# Nanobody variants against a BrnT family toxin

An arginine stands out from one strand of the target, a bacterial BrnT family toxin, beside a hydrophobic patch of tryptophan, phenylalanine and isoleucine. It offers a binder a positive charge to pair with, a long stem to lie against and an accessible backbone.

Target sequence: MWDWDEEKRRSNLAKHGVDFAAIEDFEWSSALIRTDARRDYSELREAALGLIGPRVHFVAFTRRSGRIRIICLRKANGREEKLWIAERGS

Starting nanobody: EVKLVESGGGLVQPGGSLRLSCAASGFTIKNYILGWYRQTPGKQRDLVADILGQDGPRYGDSVKGRFTISRDNTKNTVYLQMNSLKPEDTAVYYCAAMVLSRTGEEYWGQGTQVTVSS

Co-folded model of the target and the binder:
Amino acid sequence: MWDWDEEKRRSNLAKHGVDFAAIEDFEWSSALIRTDARRDYSELREAALGLIGPRVHFVAFTRRSGRIRIICLRKANGREEKLWIAERGS
Amino acid sequence: EVKLVESGGGLVQPGGSLRLSCAASGFTIKNYILGWYRQTPGKQRDLVADILGQDGPRYGDSVKGRFTISRDNTKNTVYLQMNSLKPEDTAVYYCAAMVLSRTGEEYWGQGTQVTVSS
């Protein structure tokens, strides 16, 4: 189900300390999703804030014919965490 | 086991409306995409609309602005409101659940016919 560029996976891991494989544990059901129709990076980009274990993470992705292409995966910053808590947290 | 039960198809005149429903039962799988695909004879199934999580809808270009996908979180049901129907919308409409996992399991309904004709 997951699709990604291997060079981007390695770069993301080096930069953010998060392997794209961690997306397996991302909680989509409680995620905040922003579908952004801005300029075309050759693909329409979307962003989500959601849990991996006890930590809110940020994922940048595109949807393609029932598949999700991962572009970036990292821990959420403080502002992003507060947003997720306000909208989805108890 | 996961089951998808579609309803709401039928015959309608151009300019008319239909509402398709797809009830998912079996497991409440937290990580999946629910969606609608359609197929005309001799062609592959095309994405009509899908919804990721609670608030991530997406539409195919030919239905954007006319169709609305929505989800009832309490009933594990997805809906497709189809307005301003055209003869080109005639197809078998399939509900699908795409599990967001490494194995990527797919579940499909049996399809419901939508026919737009005078």

Numbering is sequential along each chain and follows no antibody scheme. The arginine is target Arg63, and the starting nanobody meets it mainly through CDR2, with CDR1 near target Trp28 and CDR3 reaching toward target Trp2 and Glu24. Structures and outcomes here are computed, not measured, with each change judged by how a model rates the predicted interface. Each mutant is made from and compared with the baseline, the best design so far.

1. Binder Leu100 to Phe and Ser101 to Leu change neighbors in CDR3. The leucine rests against target Trp2, Trp28 and Ile68, while the serine only grazes target Met1, Trp2 and Glu24. Predicted binding is much weaker. The mutant cannot be placed reliably on the target; the larger side chains may crowd this end of the site, but their effects cannot be separated.

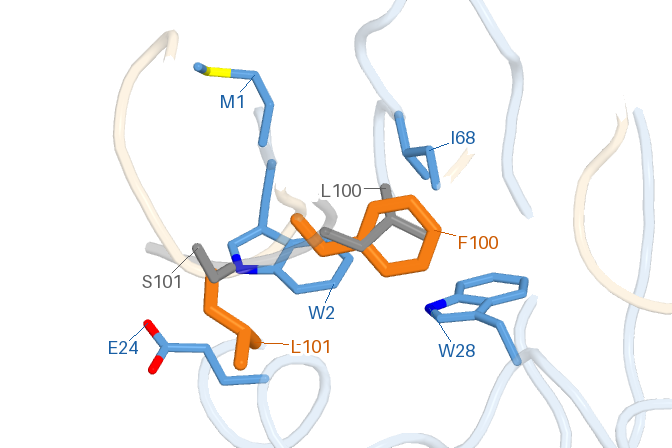
Leu100 to Phe and Ser101 to Leu near target Trp2, Glu24, Trp28 and Ile68, with old side chains gray, new ones orange and target residues blue. Only one of the repeated predictions is pictured each time, with dashes for its possible hydrogen bonds; some don't hold up in repeat predictions, and the text doesn't count them.

2. Binder Asn31 to Ile replaces a CDR1 side chain that hydrogen-bonds to the backbone of target Phe26 and Trp28 and leans on that tryptophan. The modelled interaction gets weaker. Isoleucine finds no consistent contact, probably because a branched hydrocarbon cannot stand in for an amide facing polar backbone groups.

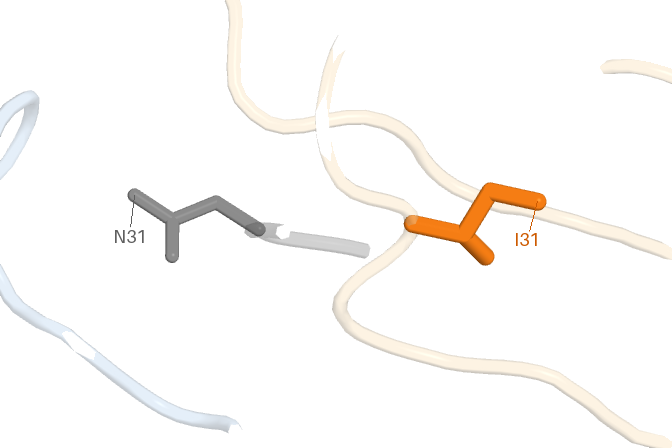
Asn31 to Ile, with the old binder overlaid on the new pose.

3. Binder Arg58 to Pro alters a CDR2 residue that lies along target Arg63 and hydrogen-bonds to its backbone, despite their like charges. The replacement is computed to be strongly unfavorable. No dependable complex emerges. Proline cannot supply that hydrogen bond, and its ring may also distort the binder's own backbone.

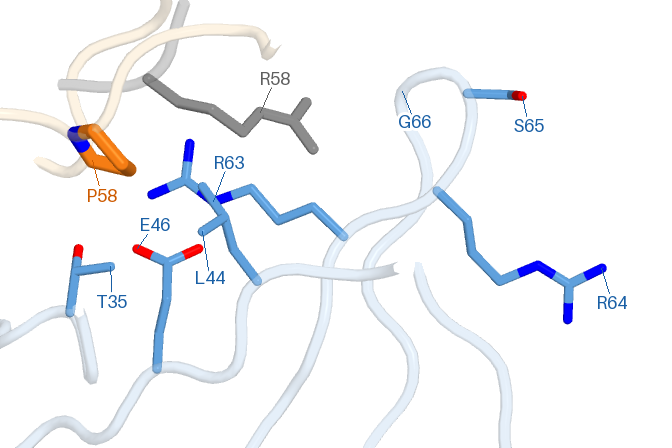
Arg58 to Pro, with target Thr35, Glu46, Arg63 and Arg64.

4. Binder Gly56 to Pro comes with Arg102 to Glu. Both original residues hydrogen-bond through their backbones, the glycine to target Arg63 and the arginine to target Glu24. Predicted binding is far weaker, and the binder's position becomes uncertain. Proline could restrict the CDR2 turn, and the new glutamate could repel target Glu24; either might be responsible.

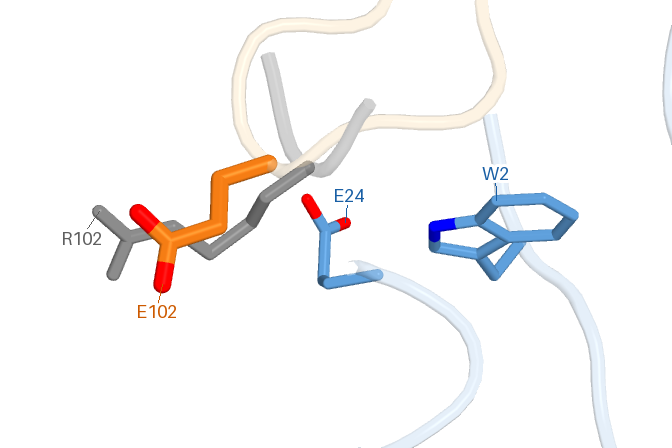
Arg102 to Glu, overlaid on the baseline pose, with target Trp2 and Glu24.

5. Binder Asp50 to Glu and Arg58 to Glu both concern target Arg63, which forms a salt bridge with the aspartate and lies against the binder's arginine. The modelled interaction gets much weaker. There is no trustworthy arrangement to inspect, but more negative charge is evidently not enough. The salt bridge may need aspartate's shorter reach, or the hydrogen bond from binder Arg58 may be missed.

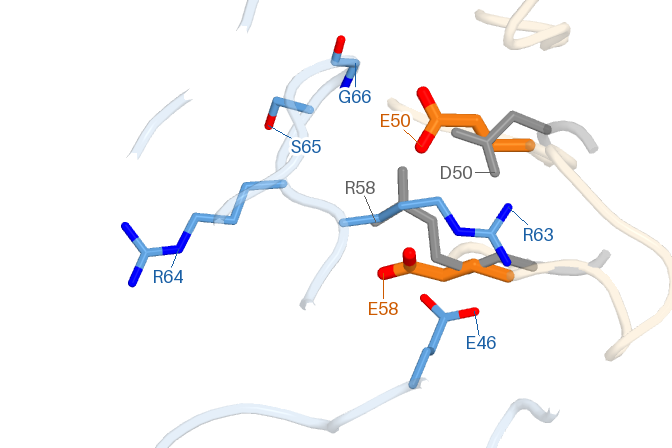
Asp50 to Glu and Arg58 to Glu, overlaid on the baseline pose, with target Glu46, Arg63 and Arg64.

6. Binder Asn31 to Leu is paired with Arg102 to Gln. The asparagine bonds to the backbone of target Phe26 and Trp28, and the arginine's backbone bonds to target Glu24. This pair is computed to be very unfavorable, leaving no well-defined complex. Leucine lacks the amide just as isoleucine does, which plausibly contributes, though the glutamine's share is unknown.

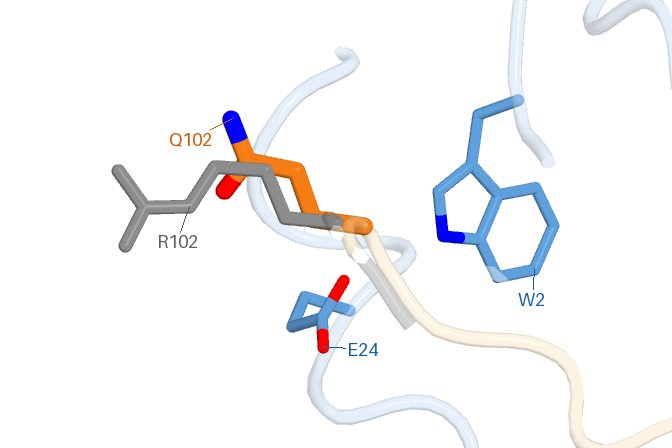
Arg102 to Gln beside target Trp2 and Glu24.

7. Binder Val99 to Ser changes a CDR3 residue that only brushes target Met1. Predicted binding is stronger, and this mutant becomes the baseline. Serine makes no more contact than valine, but the neighboring binder Leu100 gains a hydrogen bond from its backbone to target Trp2. The benefit therefore looks indirect: removing a beta-branched side chain may let the loop settle against the target.

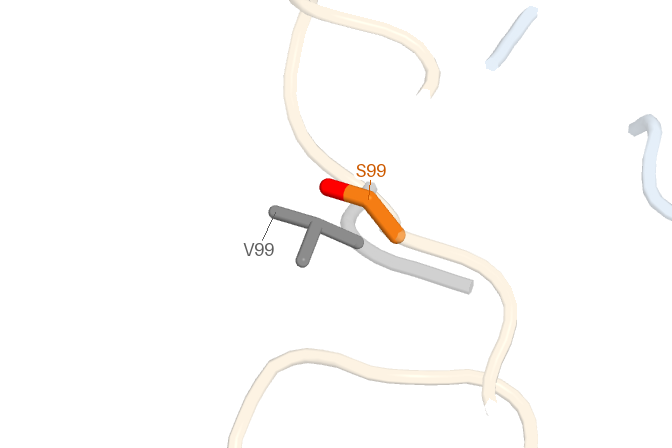
Val99 to Ser in the binder.

8. Binder Ile33 to Ser and Arg58 to Ile are made with Ser99 now in place. Binder Ile33 touches target Ile68, while Arg58 lies along target Arg63 and bonds to its backbone. The modelled interaction gets weaker. Ser33 holds no lasting contact, and Ile58 sits against target Thr35 and Arg63 without the hydrogen bond. The new nonpolar contact apparently does not make up for these losses.

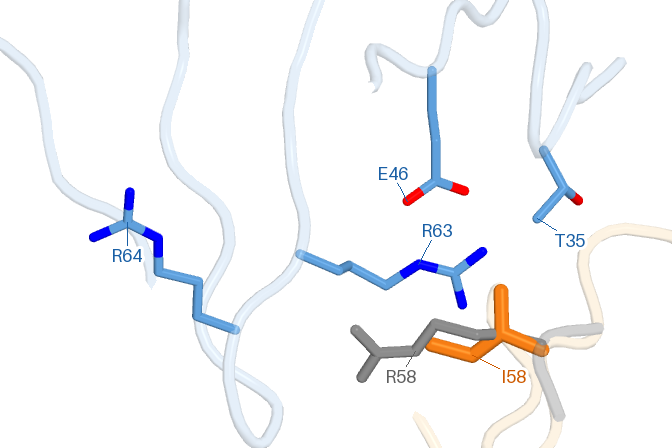
Arg58 to Ile among target Thr35, Glu46, Arg63 and Arg64.

9. Binder Gly53 to Tyr and Arg102 to Phe put aromatic rings into CDR2 and CDR3. The glycine scarcely reaches target Trp28 and Ile33; the arginine rests on target Trp2 and bonds through its backbone to target Glu24. Predicted binding is much weaker. With no reliable placement the cause stays open, though there may be no room for a ring where the glycine sits.

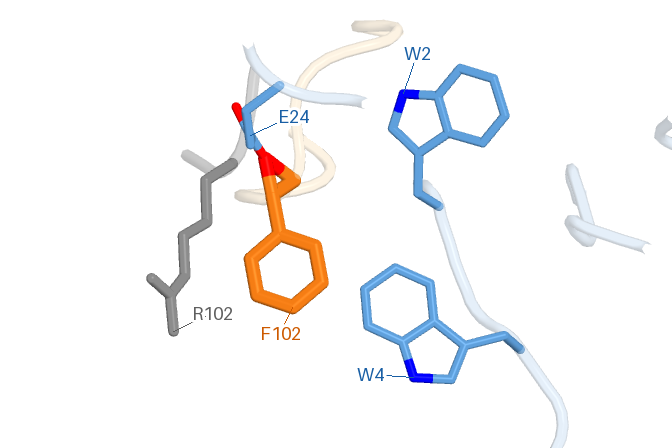
Arg102 to Phe near target Trp2, Trp4 and Glu24.

10. Binder Leu52 to Asn replaces a CDR2 side chain nestled among target Trp28, Ile33, Phe61, Arg63 and Ile68. On its own, this replacement is computed to be highly unfavorable. The binder no longer has a convincing position. Asparagine is close to leucine in size, so the likely problem is polarity: an amide must give up water to enter this largely hydrophobic patch and gets little in return.

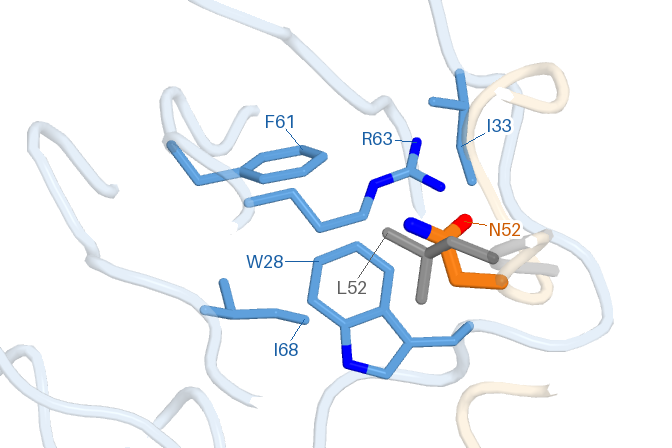
Leu52 to Asn, overlaid on the baseline pose, with target Trp28, Ile33, Phe61, Arg63 and Ile68.

11. Binder Arg58 to Gly removes the side chain that flanks target Arg63 and bonds to its backbone. Predicted binding is weaker. Glycine hardly reaches Arg63, and a backbone-to-backbone hydrogen bond between binder Ser101 and target Met1 also disappears. The arginine's contacts seem to outweigh any charge repulsion, and the larger loss with proline suggests that proline adds a backbone penalty.

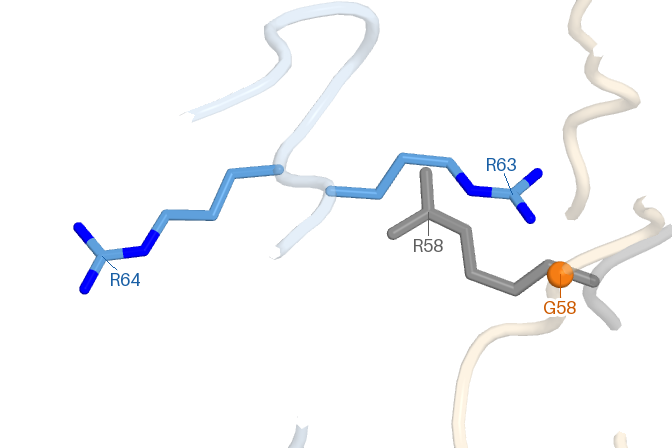
Arg58 to Gly beside target Arg63 and Arg64.

12. Binder Ser101 to Lys and Arg102 to Ser shift a positive charge along CDR3. Ser101 shares a backbone hydrogen bond with target Met1, while Arg102 touches target Trp2 and bonds through its backbone to target Glu24. The modelled interaction gets stronger, and both replacements join the baseline. Lys101 trades the Met1 bond for one to the backbone of Glu24 and lies against that residue. Ser102 keeps the arginine's contacts and adds a side-chain hydrogen bond to Glu24. Fuller engagement of this helix glutamate probably explains the gain, which belongs to the pair.

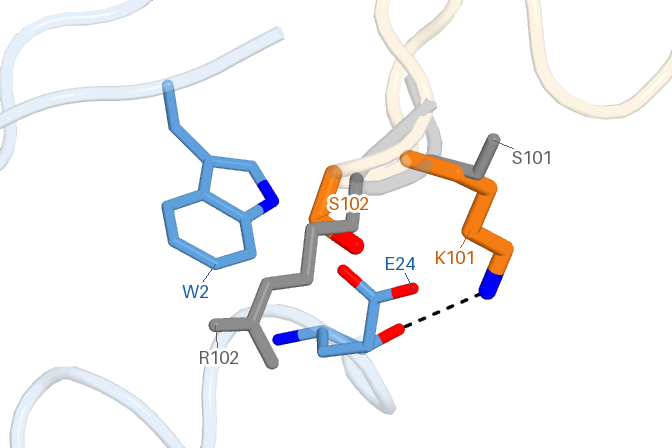
Ser101 to Lys and Arg102 to Ser with target Trp2 and Glu24.

13. Binder Gly56 to Ser accompanies Leu100 to His. The glycine's backbone bonds to target Arg63; the leucine covers target Trp28 and Ile68, with its backbone bonded to target Trp2. Predicted binding is far weaker. Both backbone bonds survive, and Ser56 even adds contact with target Ile33 and a hydrogen bond to Arg63, while His100 keeps Trp28 but loses Ile68. A polar ring may suit this surface poorly, or the turn may need glycine, but the contacts alone do not explain so large a drop.

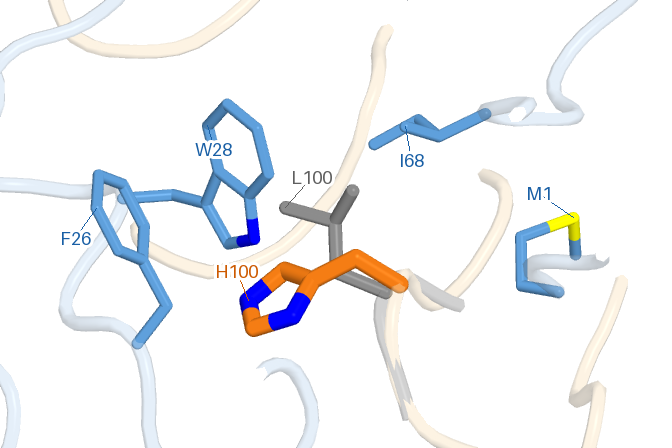
Leu100 to His near target Met1, Phe26, Trp28 and Ile68.

14. Binder Asp50 to Glu and Gly53 to Arg enlarge the salt-bridge partner of target Arg63 and a residue that skims target Trp28 and Ile33. The combination is computed to be strongly unfavorable, and no credible complex results. Each position has figured in another large loss, which hints at tight spacing around CDR2, but neither is changed alone.

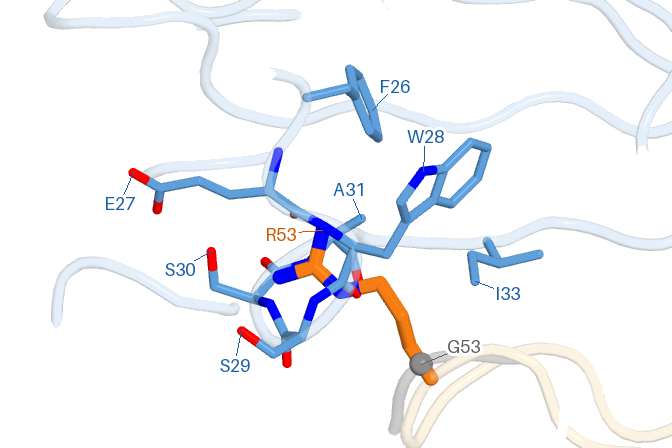
Gly53 to Arg, overlaid on the baseline pose, with target Trp28, Ser29, Ala31 and Ile33.

15. Binder Gly56 to Ile adds a branched side chain where the backbone bonds to target Arg63. The modelled interaction gets much weaker. Isoleucine reaches target Ile33, but the bond to Arg63 is gone, and the binder's own Ile33 loses contact with target Gly66. Glycine probably permits a backbone shape or close approach that other residues hinder, consistent with the mutants carrying proline or serine here.

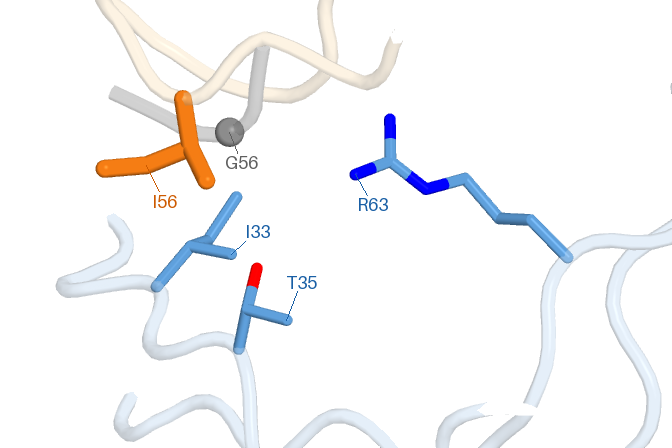
Gly56 to Ile with target Ile33, Thr35 and Arg63.

16. Binder Gln54 to Arg is combined with Met98 to Phe. The glutamine hydrogen-bonds to the backbone of target Ser29, and the methionine lies on target Gly66 in a loop. Predicted binding is stronger, so both are carried forward. Arg54 gives up the Ser29 bond and rests against target Arg88 despite their like charges, while Phe98 stays on Gly66. A flat ring may cover the glycine better, and binder Asp55, salt-bridged to Arg88, may soften the repulsion. Neither replacement can be credited separately.

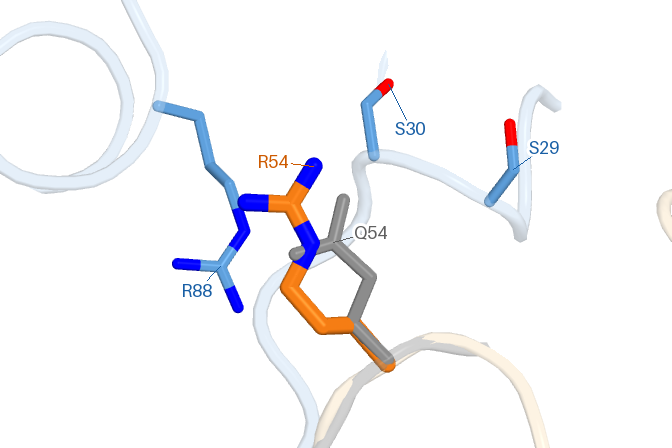
Gln54 to Arg near target Ser29, Ser30 and Arg88.

17. Binder Pro57 to Ala and Gly104 to Pro change residues in glancing contact with target Arg63 and Met1, respectively. Predicted binding is essentially unchanged, and the baseline stays as it is. Ala57 just brushes target Thr35 and Pro104 settles against Met1, but binder Leu100 loses its contact with target Ile68. The gain and the loss may roughly cancel.

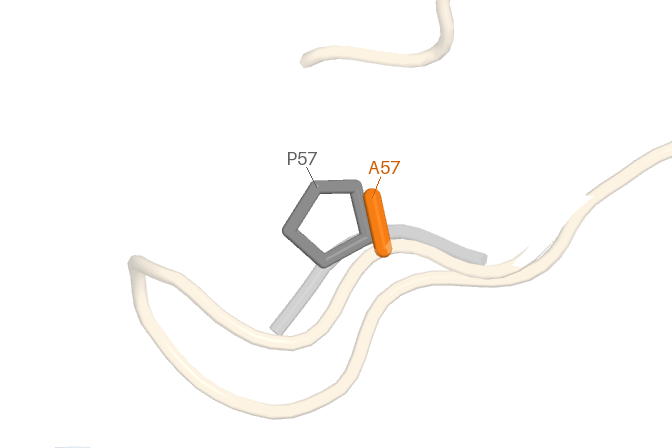
Pro57 to Ala in the binder.

The best design overall is mutant 16, whose predicted binding is much stronger than that of the start and whose interface is modelled with confidence. It carries Gln54 to Arg, Met98 to Phe, Val99 to Ser, Ser101 to Lys and Arg102 to Ser.

Final sequence: EVKLVESGGGLVQPGGSLRLSCAASGFTIKNYILGWYRQTPGKQRDLVADILGRDGPRYGDSVKGRFTISRDNTKNTVYLQMNSLKPEDTAVYYCAAFSLKSTGEEYWGQGTQVTVSS

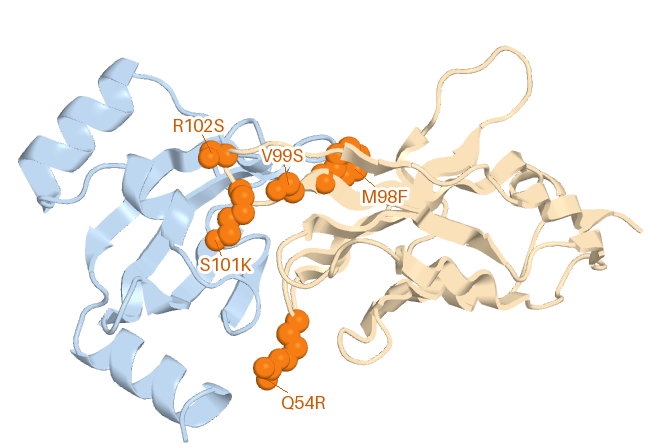
The final complex, with the target pale blue, the binder pale orange and side chains that differ from the start as orange spheres.

The predictions favor a binder that covers the hydrophobic patch with aliphatic side chains and surrounds target Arg63. Binder Leu52 is the clearest case for hydrophobicity, supported by Leu100 on target Trp28 and Ile68 and by binder Ile33 on target Gly66 and Ile68. Around Arg63, the favored binder residues are Asp50 for the salt bridge, Gly56 for its backbone hydrogen bond and Arg58 for its bond to the target's backbone. Single replacements support Leu52, Gly56 and Arg58, whereas the evidence for binder Ile33, Asp50, Gly53 and Leu100 comes from pairs. Binder Asn31 is preferred to isoleucine, although its starting contacts are not evident in the final complex.

Toward the edges, the predictions favor a small serine at binder position 99, Lys101 together with Ser102 against target Glu24, and Arg54 together with Phe98 against target Arg88 and Gly66. They disfavor a polar amide at binder position 52, added bulk at 56 and loss of the arginine at 58, especially to proline. Charge alone is a poor guide here, since the best design places binder arginines beside both target Arg63 and Arg88, each time with a binder aspartate paired to the same target residue.